The target is a DNA-binding MarR family transcriptional regulator from Geodermatophilaceae.

Target sequence: MAEPGDGRDPGAGLPPWLAEDPAGIPAYALARAGAAVNALFARQLATVGLRPHTFVVLVHLSRASTLTSAELARRLQLTPQSMSALLHGLVDAGWVERPEAVRRGQRVEVHLTAAGHQALLAAGPVLAELGRPAVLGLTESEVATLAGLLERVLDAVQPLAGPGAADGPQPNPGPADIPG

Starting minibinder: MGEEKTEEEKERDRLFDRALERFTSALAQQNRAENSGDSGDAAIRAILSLVIAESALSLAFFLIEKQ

Every structure and effect on binding described here is computed rather than measured.

What does A53→D + F61→T do to the starting binder?

Prediction: The pair comes out behind and is dropped. Originally, binder A53 grazes target V37 and binder F61 rests on target A128. The variant cannot be placed reliably, so its contacts are unknown, but a charge beside a nonpolar valine is a plausible cost.

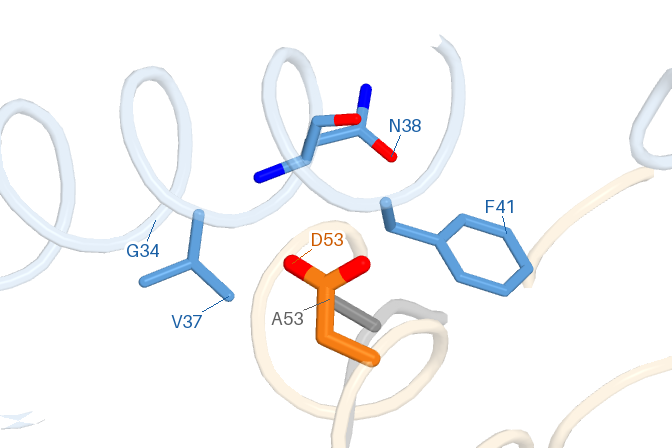
A53→D near target G34, V37, N38 and F41, with the old side chain gray, the new one orange and target residues blue. Each close-up shows one of several predicted models, with close polar atoms joined by dashes; a bond that most other predictions lack is treated as absent in the text.

Does I47→V, on the binder's second helix, matter?

Prediction: It is harmless, but a tie leaves the running best unchanged. Valine keeps target V157 and trades L30 and V153 for L154, apparently one hydrophobic fit for another.

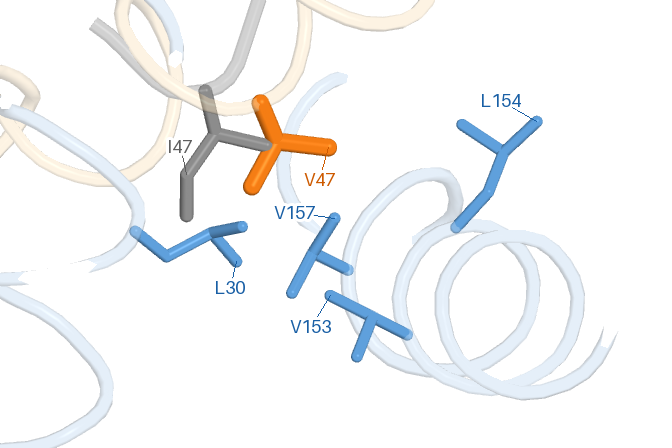
I47→V among target L30, V153, L154 and V157.

What about I64→V, near the end of that helix?

Prediction: Modelled affinity holds steady. Both side chains lie against target G124 and P125, so isoleucine's extra carbon seems dispensable.

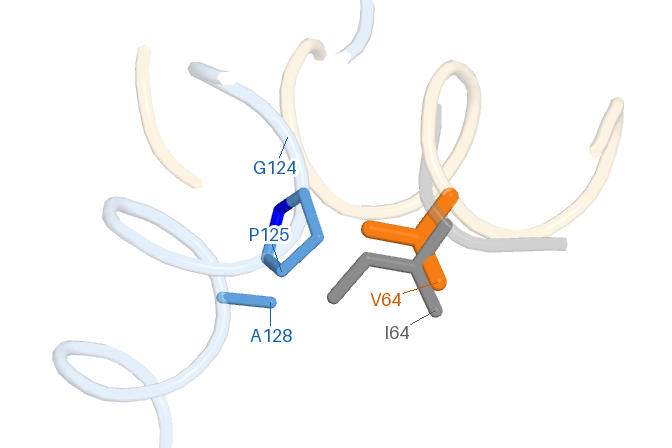
I64→V beside target G124, P125 and A128.

How does F16→L + A53→F fare?

Prediction: It finishes level with the running best. Binder residue 16 keeps target R63 but loses V59, while the new ring at 53 reaches target V37, F41 and L130. A loss and a gain may be cancelling.

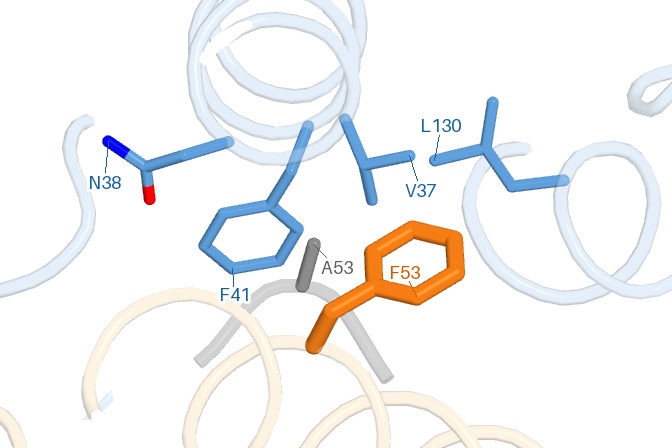
A53→F with target V37, N38, F41 and L130.

What happens with I47→V + L50→F + A53→F?

Prediction: Computed affinity is far higher, and all three substitutions enter the running best. Binder F50 retains leucine's contacts with target L30, G34 and L150 and adds A33 and V37. Binder F53 meets target V37, L130 and L136, while V47 sits against target V153 and L154.

The binder also shifts, and its V51 leaves target L154. The rings probably fill this nonpolar surface more completely, though this step cannot apportion the credit.

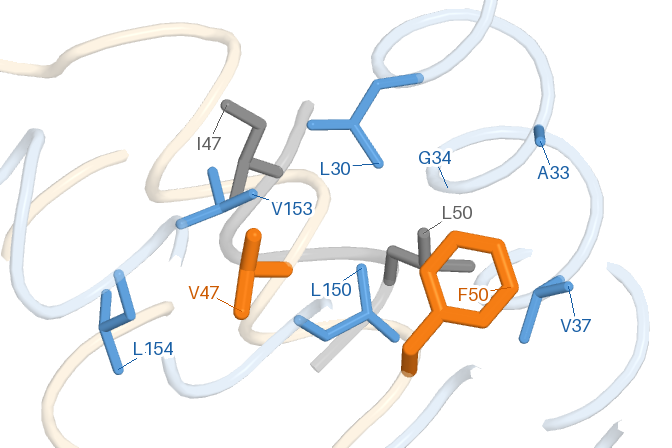
L50→F and I47→V with target L30, A33, G34, V37, L150, V153 and L154.

Does L57→V, a turn beyond binder F53, change anything?

Prediction: It is helpful and is carried forward. Both residues touch target L130 and G131, so the contacts alone do not explain the gain. The shorter side chain may simply fit more comfortably.

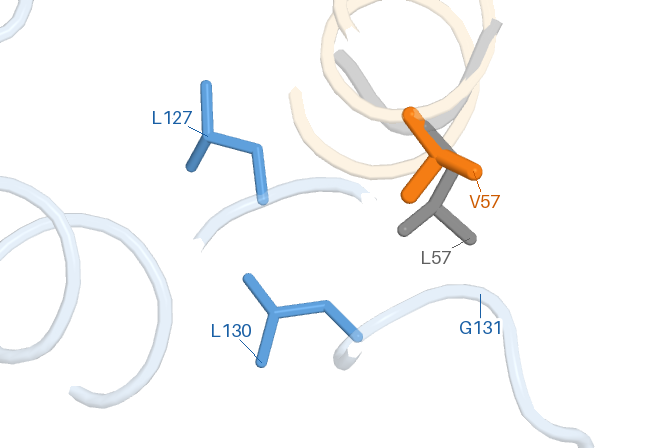
L57→V next to target L127, L130 and G131.

What is the effect of D41→W + F50→Q + L59→M?

Prediction: The trio falls far behind. Binder F50 covers target A33, G34, V37 and L150, whereas glutamine holds only L150. Loop residue 41 has no lasting contact in either form, and residue 59 stays on target F55. A polar amide in a hydrophobic patch is the likeliest culprit, though the methionine may contribute.

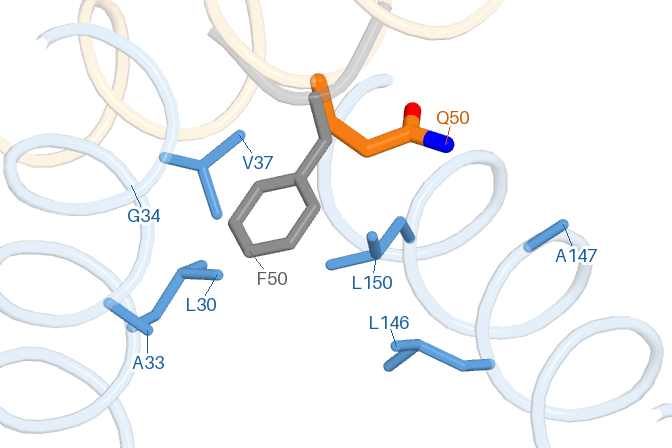
F50→Q amid target A33, G34, V37 and L150.

Where does A28→V + I44→M + S49→V land?

Prediction: About even, so it is not kept. Binder V28 adds target L76 to its Q77 contact, and residue 44 remains on target V157. Binder V49 gives up serine's hydrogen bond to the backbone of target G34 but picks up V37, perhaps a fair exchange.

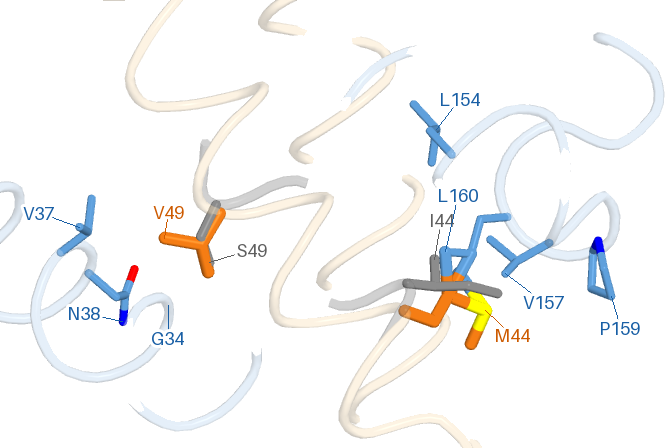
S49→V and I44→M with target G34, V37, N38 and V157.

What if F50→L restores the original leucine?

Prediction: This is expected to impair binding, so F50 stays. Leucine still reaches target G34 and L150 but misses A33 and V37. As a lone substitution, it isolates the ring's contribution. Target G34 has no side chain, which probably leaves a hollow that a broad aromatic face covers well.

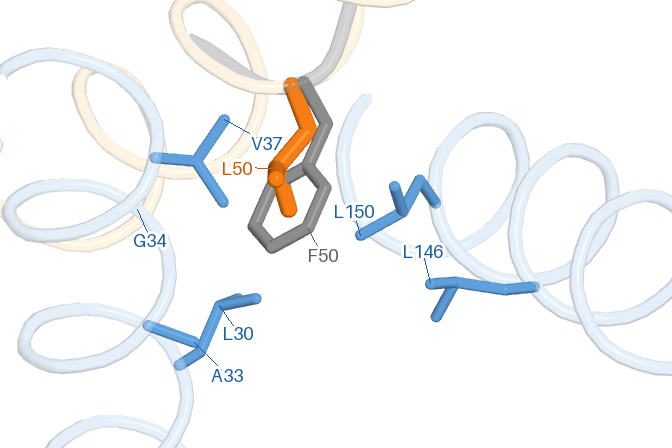
F50→L facing target A33, G34, V37 and L150.

How does the binder take F53→M + L59→W?

Prediction: Modelled affinity is much lower. Methionine keeps target V37 and L130 and swaps L40 for F41. Tryptophan touches target V59 as well as F55, but binder L63 loses target F55 and G124, and binder I64 loses target P125. The bulky indole may be prying the end of the helix away.

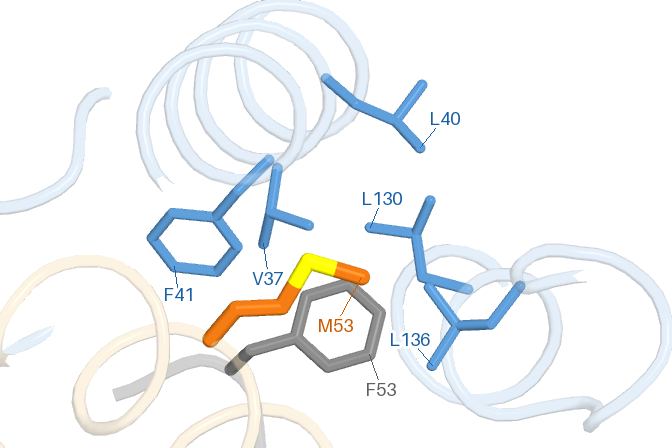
F53→M among target V37, L40, F41 and L130.

What does F23→M do on the binder's first helix?

Prediction: It is harmless but brings no advantage, and F23 remains. Methionine meets the same target residues, F41, F55 and V56, suggesting that a flexible hydrophobic chain can stand in for this ring.

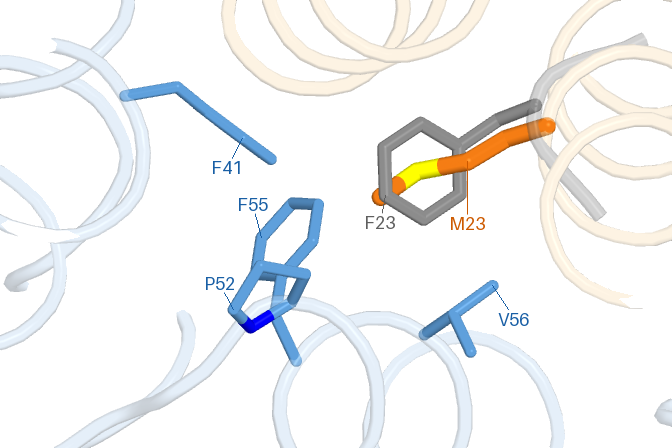
F23→M against target F41, P52, F55 and V56.

And L27→Q + I44→V + L59→F?

Prediction: The combination is harmful. Glutamine hydrogen bonds to target H53 and touches L76, but gives up leucine's packing against P52 and V56. Residue 44 keeps target V157. The ring at 59 adds target V59, while binder L63 again loses target F55. Lost nonpolar contact at 27 or crowding at 59 could be responsible.

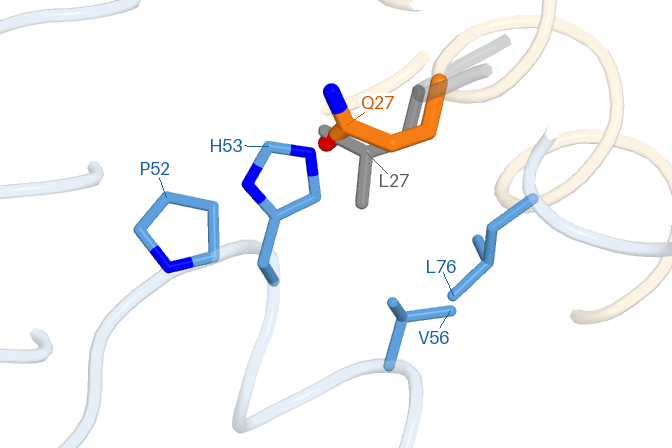
L27→Q near target P52, H53, V56 and L76.

What comes of L27→F + A28→V + F53→A?

Prediction: There is little change, and the running best stands. Binder F27 preserves the contacts with target P52, H53 and V56, and V28 adds target L76. Alanine at 53 loses target L40 and only brushes V37 and L130. Either that ring matters less than its contacts suggest, or the other substitutions compensate.

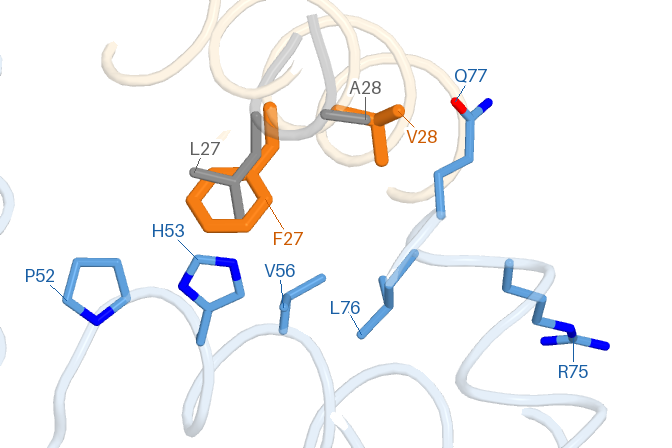
L27→F and A28→V with target P52, H53, V56, L76 and Q77.

How does A43→G + A46→M + L59→M compare?

Prediction: It comes out far behind. Glycine loses alanine's light touch on target L30, residue 46 moves from target L30 to A31 and A35, and residue 59 still meets target F55. Glycine may loosen the helix, or methionine may be too large at 46. L59→M has now appeared in two large setbacks, so it is also suspect.

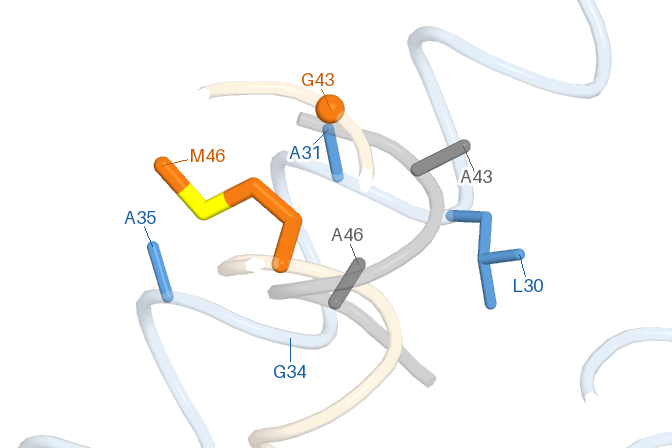
A46→M and A43→G beside target L30, A31, G34 and A35.

What does F16→L do by itself?

Prediction: Computed affinity is lower, so F16 is retained. Phenylalanine spans target V59 and R63, while leucine reaches only R63. The ring's reach seems to matter, and A53→F may have masked this loss when the two were paired earlier.

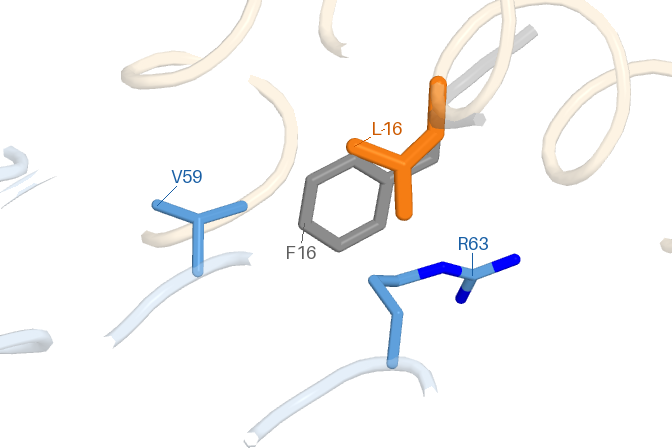
F16→L alongside target V59 and R63.

Does F23→M + R32→M + I52→V shift the balance?

Prediction: The result is a tie, and none is adopted. Binder M23 keeps the ring's partners and adds target P52, residue 32 moves from target Q170 to Q77, and residue 52 stays on target F41. Hydrophobic coverage appears largely preserved.

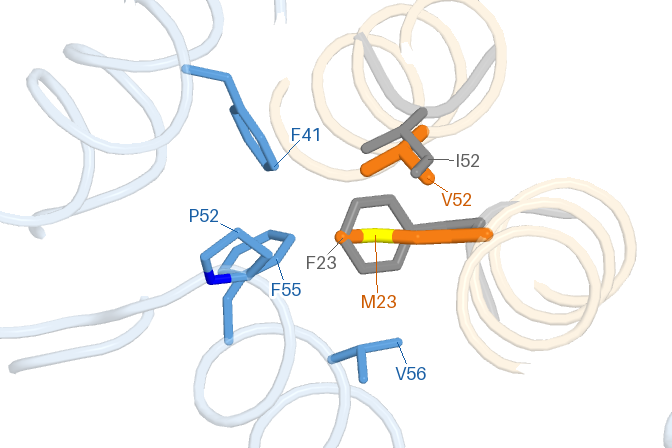
F23→M and I52→V around target F41, P52, F55 and V56.

What follows from A60→G + I64→V?

Prediction: The pair is expected to improve binding and joins the running best. Alanine presses against target G124, L127 and A128, which glycine only skims, and V64 keeps target G124 and P125. Elsewhere, binder I44, F53 and A56 gain target A161, L136 and L127, respectively.

Removing a methyl group may let the helix settle closer. I64→V alone was neutral in the starting design, which hints at the glycine, but A60→G has not been tested separately.

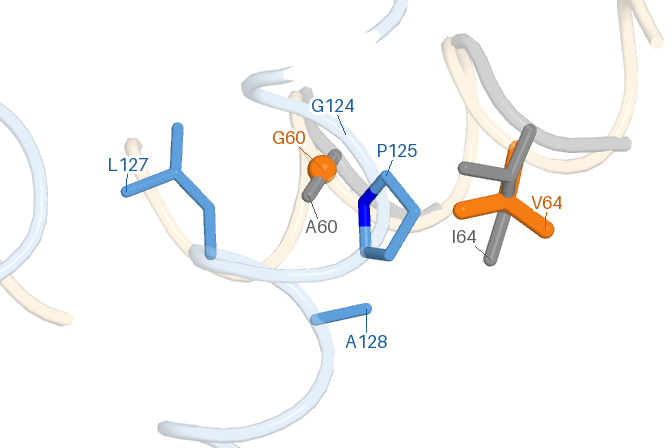
I64→V and A60→G opposite target G124, P125, L127 and A128.

Does F61→I make a difference?

Prediction: It is essentially neutral, so F61 stays. Either side chain rests on target A128, a small contact that seems not to need a ring.

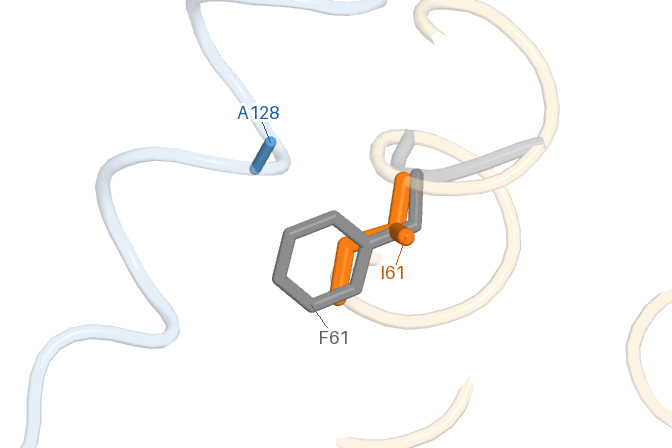
F61→I beside target A128.

The best design overall carries I47→V + L50→F + A53→F + L57→V + A60→G + I64→V. It comes out far ahead of the start in the prediction, with a confidently modelled interface.

Final sequence: MGEEKTEEEKERDRLFDRALERFTSALAQQNRAENSGDSGDAAIRAVLSFVIFESAVSLGFFLVEKQ

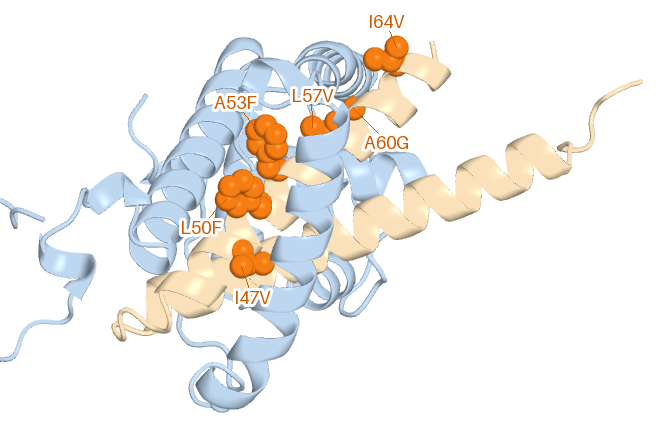
The final complex, with the target pale blue, the binder pale orange and the substituted side chains as orange spheres.

For this target, the predictions favor a largely hydrophobic face on two helices, with bulk in specific places. The clearest cases are the binder's aromatic F50, over target A33, G34 and V37, and F16, across target V59 and R63. Leucine does worse at both. Binder F53 fits near target V37 and L130, though its own contribution is unresolved. Facing target G124 through G131, smaller residues are favored: valine at binder 57, and glycine at 60 together with valine at 64.

Binder positions 23, 27, 47 and 61 accept the nonpolar alternatives tried. Polar contacts present in both the starting and final models include binder D17's salt bridge to target R63 and binder T24's hydrogen bond to target H60, though neither residue is varied.

The predictions disfavor combinations that put polar residues at binder 27, 50 or 53, or that replace A43 and A46. Every step that replaces binder L59 also falls behind. These warnings all come from grouped substitutions, but they make leucine the safest choice against target F55.